Mutating a minibinder against a FeoA-like protein

The target was Ferrous iron transporter FeoA-like domain-containing protein.

Target sequence: MTAASLSYPLAMARTGEQVRIIGLAGGRSVDQRLTDFGLAIGSTVRVVHNPMTGPMIVAVHESRVSLGMGMAQKMTVEPLEK

Starting binder sequence: DEFEKEFEGYRFRIEREVEPDGKIIIIRINLLDEDGNVVFQMFVVMPTEELENFDEDTLEELFREILEFYREQQ

Here is the predicted structure of the unmutated complex.
Amino acid sequence: MTAASLSYPLAMARTGEQVRIIGLAGGRSVDQRLTDFGLAIGSTVRVVHNPMTGPMIVAVHESRVSLGMGMAQKMTVEPLEK
Amino acid sequence: DEFEKEFEGYRFRIEREVEPDGKIIIIRINLLDEDGNVVFQMFVVMPTEELENFDEDTLEELFREILEFYREQQ
């Protein structure tokens, strides 16, 4: 791997970043529910606002979803090129 | 479990739902028009234990974000 991070928790994505979800670690039922909101492995999300001290907001499809810190930490993402 | 709040002259309807296994709370924050129709919606997803830290200040911050998004679409 290069010195640059290839993946990281969604909780660490900065406001304005577009990322792709590559991992979910909430357990089967939680992961299924996240998938229902469009937060599935392979999905692209845009970080609308991440205050780093509370819930973050992401845009997915036509919806806005706010994720508590503990939830965003269980979602692994990679930066979306371009 | 639902309630309404007014913020900055706008009406919001907040609906809370605990997933069956009790691990996740989903909160729907709905911005309403004058007729009570939902014109913008945000979902909050968090572990159940984080609900105690979801206070009124946090809710109002989300209201501001919702209004910002809504106004951009006008």
């Amino acid at each position: 791997m290069t010195a640059a991070s290839l993946s990281y928790p969604l909780a660490m994505a900065r406001t304005g970043e577009q990322v792709r979800i590559i991992g979910l670690a909430g357990g089967r039922s939680v992961d299924q529910r996240l998938t229902d909101f469009g937060l599935a492995i392979g999905s692209t999300v845009r970080v609308v606002h991440n205050p780093m001290t509370g819930p973050m907001i992401v845009a997915v499809h036509e919806s806005r979803v706010s994720l508590g810190m503990g939830m965003a930490q269980k979602m692994t993402v990679e930066p979306l090129e371009k | 479990d639902e309630f309404e709040k007014e913020f900055e002259g706008y009406r919001f309807r907040i609906e809370r739902e605990v997933e069956p296994d009790g691990k996740i709370i989903i909160i729907r924050i709905n911005l309403l028009d004058e007729d009570g129709n939902v014109v913008f919606q945000m979902f909050v997803v968090m572990p159940t234990e984080e609900l105690e830290n979801f206070d009124e200040d946090t809710l109002e911050e989300l209201f501001r974000e919702i209004l910002e998004f809504y106004r951009e679409q006008q």

All target-binder structures were computer models, and the binding outcomes drawn from them were predictions, not measurements.

1. Met42Gln, in strand 4 of the binder, was predicted to bind about as tightly as the starting design, which remained the parent. Methionine had rested against target Ile57 and Arg64. Glutamine kept the Arg64 contact and hydrogen-bonded to target Ser66, perhaps offsetting the loss of its Ile57 contact and of binder Val45's contact with target Leu67.

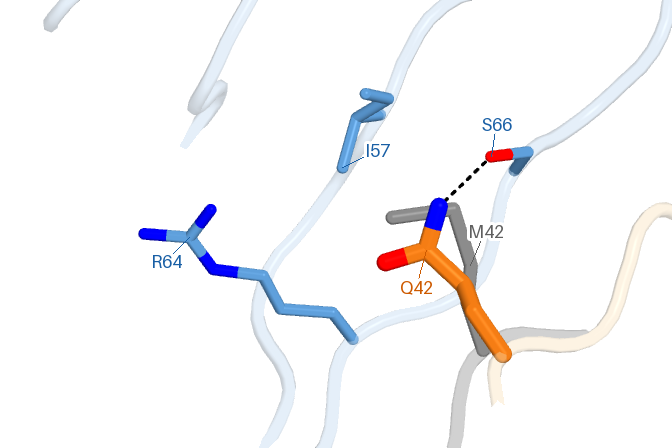
Met42Gln, with the old side chain in gray, the new one in orange, and target Ile57, Arg64 and Ser66 in blue. Here and below, any dashes link polar atoms that lie close in one sampled model; a bond that most other predictions lack is treated as absent in the text.

2. Phe69Leu, in binder helix 2, was expected to leave affinity unchanged and was not kept. The ring had touched target Val48 and Arg64, whereas leucine reached only Val48. Binder Glu50 also lost its hydrogen bond to target Met69, and binder Leu62 its contact with target Ile57. The contacts did not explain why these losses were tolerated.

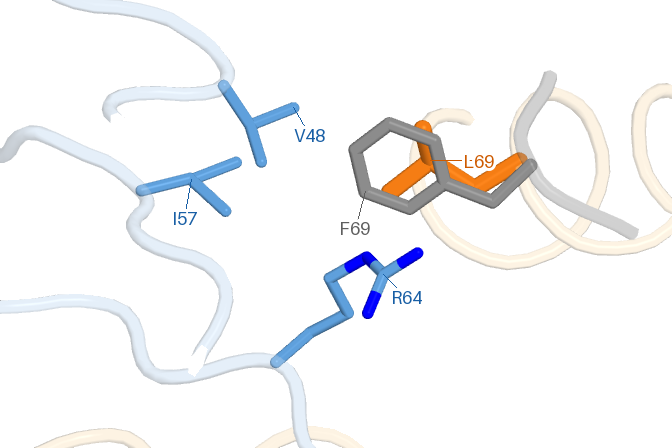
Phe69Leu with target Val48, Ile57 and Arg64.

3. Met42Tyr was predicted to weaken binding and was dropped. The parent's methionine lay against target Ile57 and Arg64, but this candidate could not be placed reliably on the target. A bulky, rigid ring may have fitted poorly where the flexible chain had been.

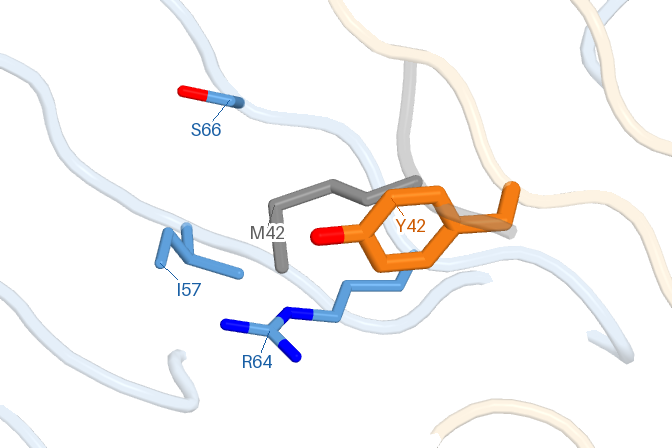
Met42Tyr with target Ile57, Arg64 and Ser66.

4. Glu50Arg, in binder helix 1, was expected to reduce affinity, so the parent stood. Glutamate had hydrogen-bonded to the backbone of target Met69 and Gly70, and no dependable complex emerged with arginine. A carboxylate can accept hydrogen bonds from backbone NH groups, a role that the longer, positively charged arginine presumably could not fill.

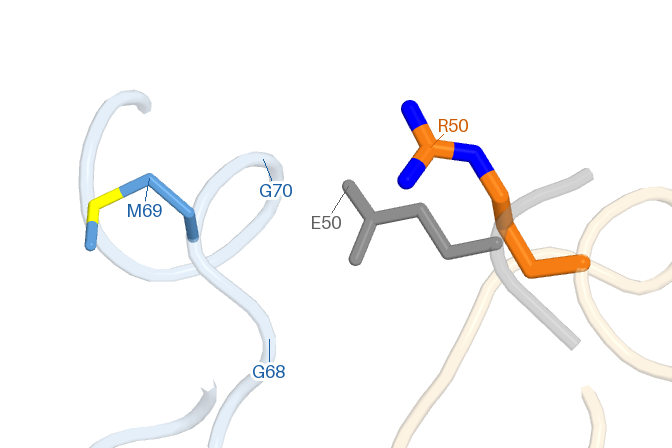
Glu50Arg beside target Gly68, Met69 and Gly70.

5. Phe69Tyr made no appreciable difference to predicted binding and was set aside. Tyrosine preserved the helix 2 contact with target Arg64 but gave up target Val48. Leucine had done the reverse, suggesting that neither contact was essential by itself.

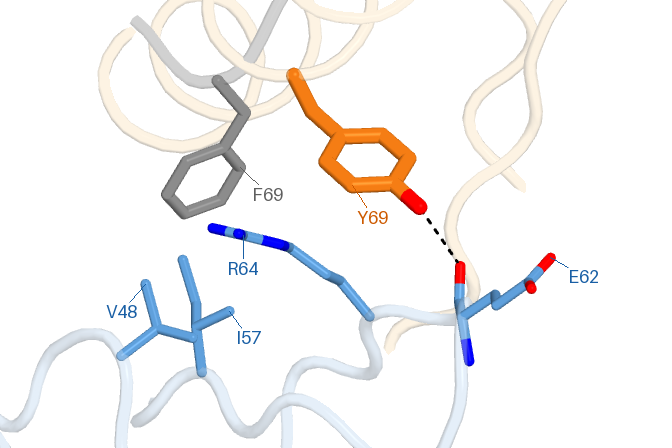
Phe69Tyr with target Val48, Ile57, Glu62 and Arg64.

6. With Thr58Val, in binder helix 2, expected affinity stayed level and the parent was retained. Both of these similarly shaped residues leaned on target Pro55, so the threonine hydroxyl appeared dispensable. Elsewhere, binder Val45 lost touch with target Leu67.

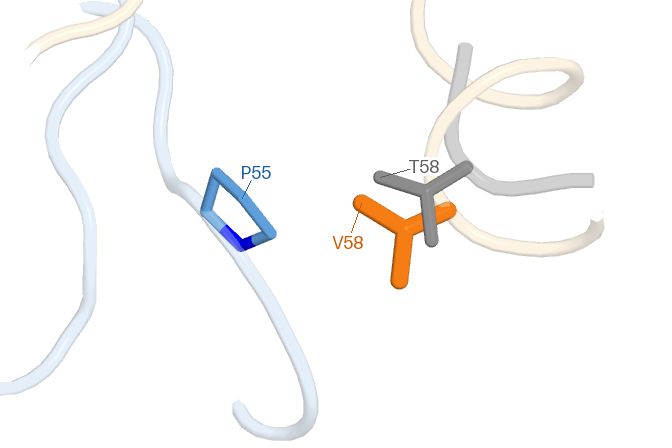
Thr58Val beside target Pro55.

7. Phe43Tyr, in binder strand 4, was predicted neither to strengthen nor to weaken binding and was not adopted. Either ring lay against target Phe37. The backbone hydrogen bond to target Ser66 survived, while the one to target Arg64 disappeared, as did binder Val45's contact with target Leu67. The aromatic contact and remaining strand pairing apparently sufficed.

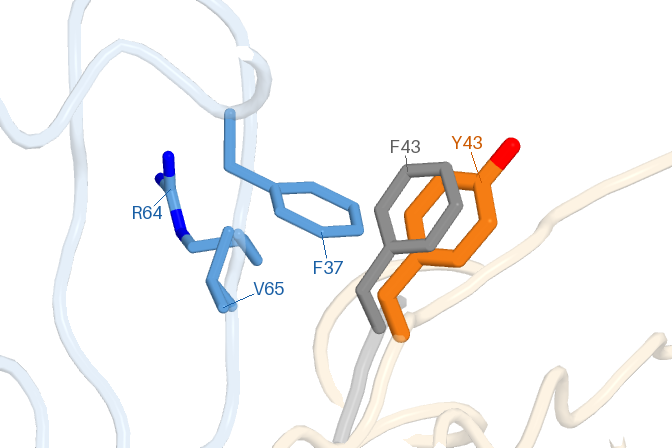
Phe43Tyr with target Phe37, Arg64 and Val65.

8. The Val45Thr candidate was expected to be a weaker binder and was discarded. From strand 4, valine had nestled among target Phe37, Leu67 and Met71 while its backbone paired with target Ser66 and Gly68. The mutant's placement was uncertain. Because threonine has nearly the same shape, the likely cost was putting a hydroxyl into a hydrophobic patch.

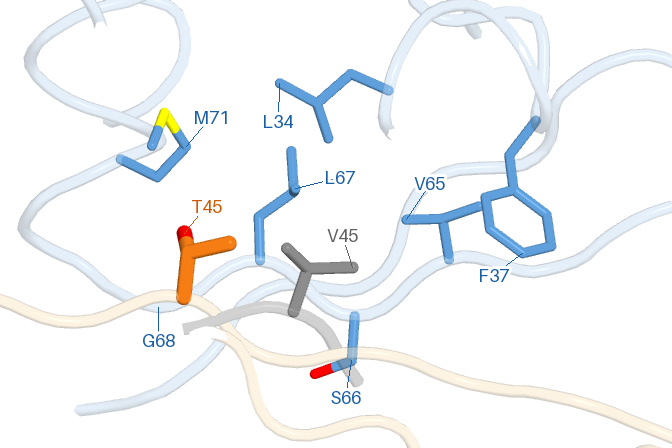
Val45Thr among target residues including Leu34, Phe37, Leu67 and Met71.

9. Glu61Gln, in binder helix 2, left predicted affinity much the same and was not carried forward. Glutamate had only grazed target His49 and Pro51, and glutamine made no lasting contact. The charge seemed to contribute little at this edge of the interface.

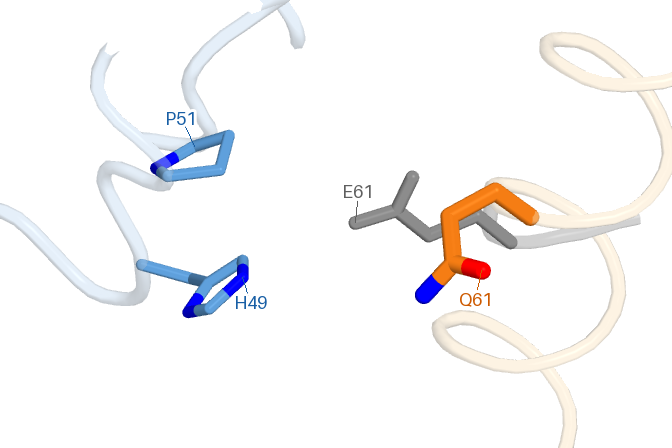
Glu61Gln with target His49 and Pro51.

10. Val44Thr, in binder strand 4, was expected to match the parent in affinity and did not replace it. Threonine lay against target Ser66 as valine had, and added a hydrogen bond to it. That bond may only have repaid the cost of stripping water from the hydroxyl, making a substitution that fared poorly at binder position 45 tolerable here.

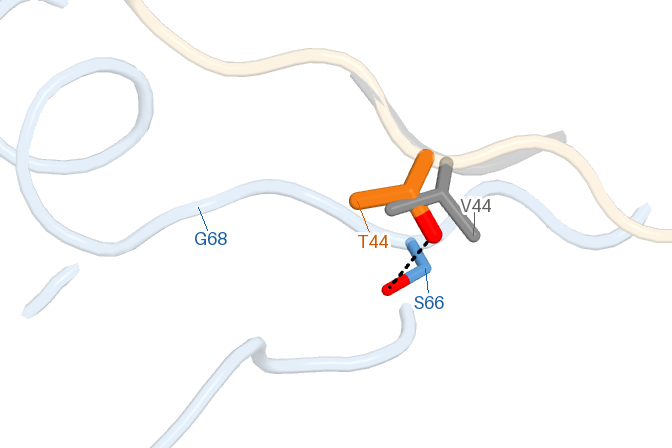
Val44Thr beside target Ser66 and Gly68.

11. For Glu65Ser, in binder helix 2, no real change in binding was predicted, and glutamate stayed. The longer side chain had rested on target Ile57, which serine scarcely reached. That contact therefore appeared to matter little.

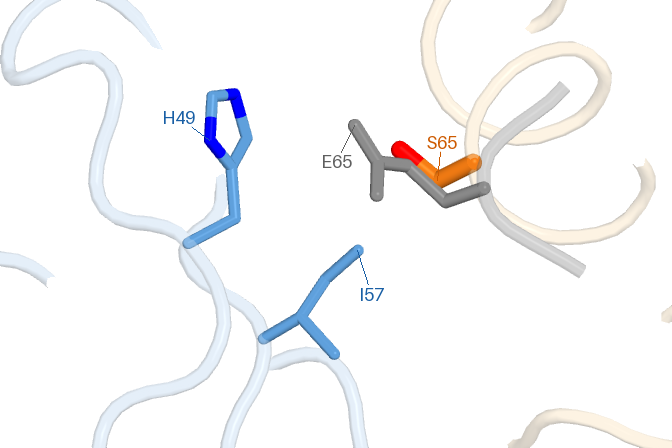
Glu65Ser with target His49 and Ile57.

12. The Met42Asp candidate was predicted to bind more weakly and was rejected. Methionine had covered target Ile57 and Arg64, whereas aspartate yielded no trustworthy binding arrangement. Despite the nearby arginine, a short, charged side chain probably suited this partly nonpolar surface less well than methionine or neutral glutamine.

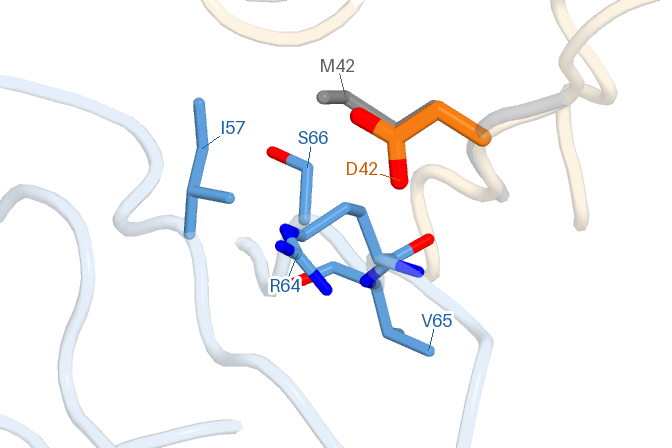
Met42Asp laid onto the parent's pose, with target Ile57, Arg64, Val65 and Ser66.

13. Glu50His was predicted to weaken binding, leaving the parent in place. The modeled complex was too uncertain to show what replaced glutamate's hydrogen bonds to the backbone of target Met69 and Gly70. Together with the arginine result, this suggested that the site favored a carboxylate.

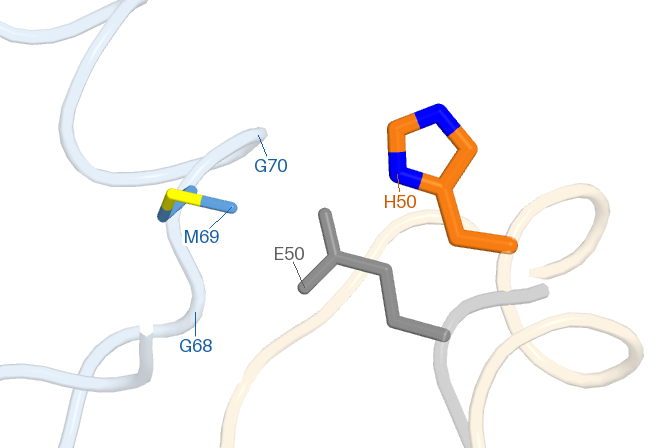
Glu50His beside target Gly68, Met69 and Gly70.

14. Phe63Met, in binder helix 2, was expected to have little effect on affinity and was not retained. Neither side chain engaged the target consistently, as would fit a position outside the interface.

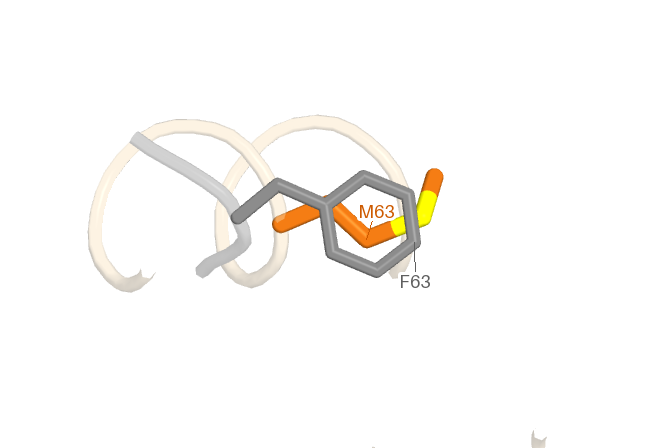
Phe63Met, with no target residue near enough to be drawn.

15. Pro47Leu, in binder strand 4, was predicted to strengthen binding greatly, and this candidate became the parent. Proline had touched target Gly70 and Met71; leucine kept both and extended to target Lys74. Binder Glu50 also settled against target Gly68 and Gly70, although binder Ile26, Met42 and Val45 lost contact with target Arg33, Arg64 and Leu67, respectively. The longer hydrophobic side chain plausibly covered the target helix better, and removing proline's backbone constraint may also have helped.

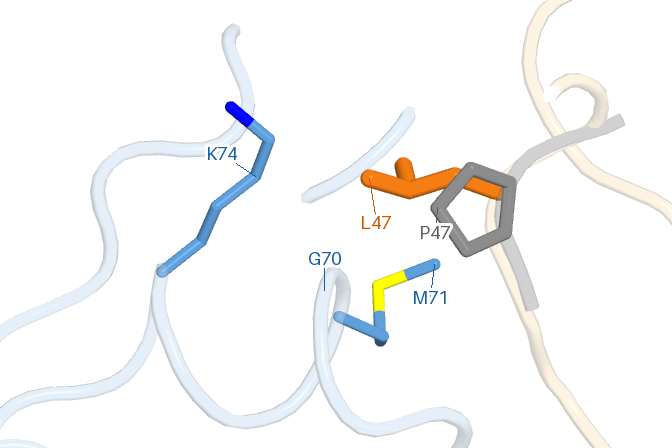
Pro47Leu with target Gly70, Met71 and Lys74.

16. Met42Leu was expected to enhance affinity over the Leu47 parent and was carried forward. In that parent, methionine touched only target Ile57, while leucine instead lay along target Arg64, Val65 and Ser66. Its branched, nonpolar side chain seemed to fit this target strand, without tyrosine's bulk, aspartate's charge or the flexibility of methionine and glutamine. The earlier mutations at this position had been made with Pro47 present, however, so the comparison was indirect.

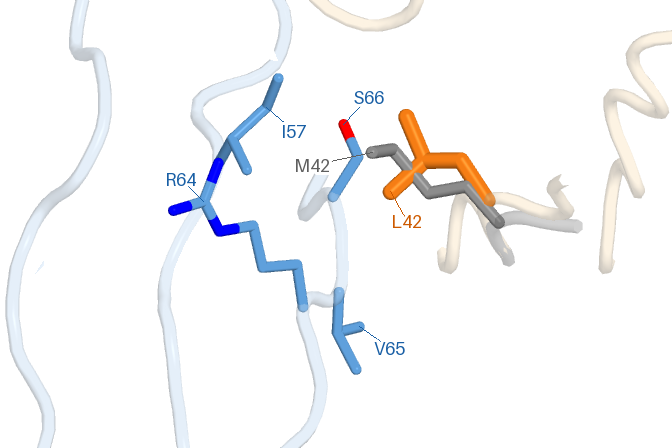
Met42Leu with target Ile57, Arg64, Val65 and Ser66.

17. The Glu65His candidate was predicted to bind about as tightly as the new parent and was not kept. Histidine lay against target His49 and Ile57, just as glutamate did in that parent, and binder Val45 gained a contact with target Met71. Like the earlier serine result, this pointed to a tolerant position that did not need a negative charge.

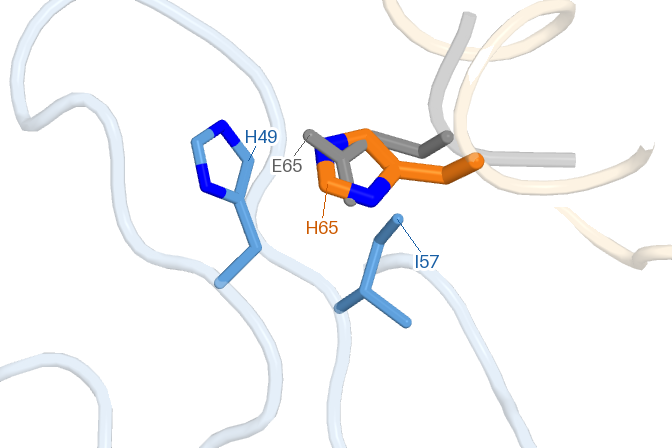
Glu65His with target His49 and Ile57.

The best design overall was candidate 16, carrying Pro47Leu and Met42Leu. Its interface was modeled with confidence, and it was expected to be a far stronger binder than the starting design.

Final binder sequence: DEFEKEFEGYRFRIEREVEPDGKIIIIRINLLDEDGNVVFQLFVVMLTEELENFDEDTLEELFREILEFYREQQ

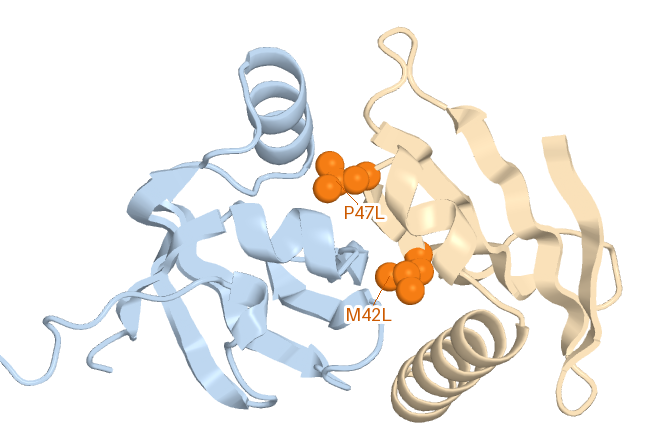
The whole final complex, with the target in pale blue, the binder in pale orange, and the Met42Leu and Pro47Leu side chains as orange spheres.

The predictions favored a binder whose strand 4 paired with the backbone of target Ser66 and Gly68 and presented mostly hydrophobic side chains. Leucine at binder position 47, reaching target Gly70, Met71 and Lys74, gave the largest predicted gain, and leucine at binder position 42, along target Arg64 to Ser66, added to it. The models also supported an aromatic ring at binder position 43 and nonpolar valine at 45, both against target Phe37, with binder Glu50 hydrogen-bonding to the backbone of target Met69 and Gly70.

Binder Glu19, Asp21, Ile24 and Ile26 met the target's helical surface from Ser29 to Phe37, but were never varied. Binder position 44 and the tested helix 2 positions accepted substitutions without predicted benefit. The binder changes that the predictions argued against were a bulky ring or short acidic side chain at 42, a polar group at 45, and arginine or histidine in place of the glutamate at 50.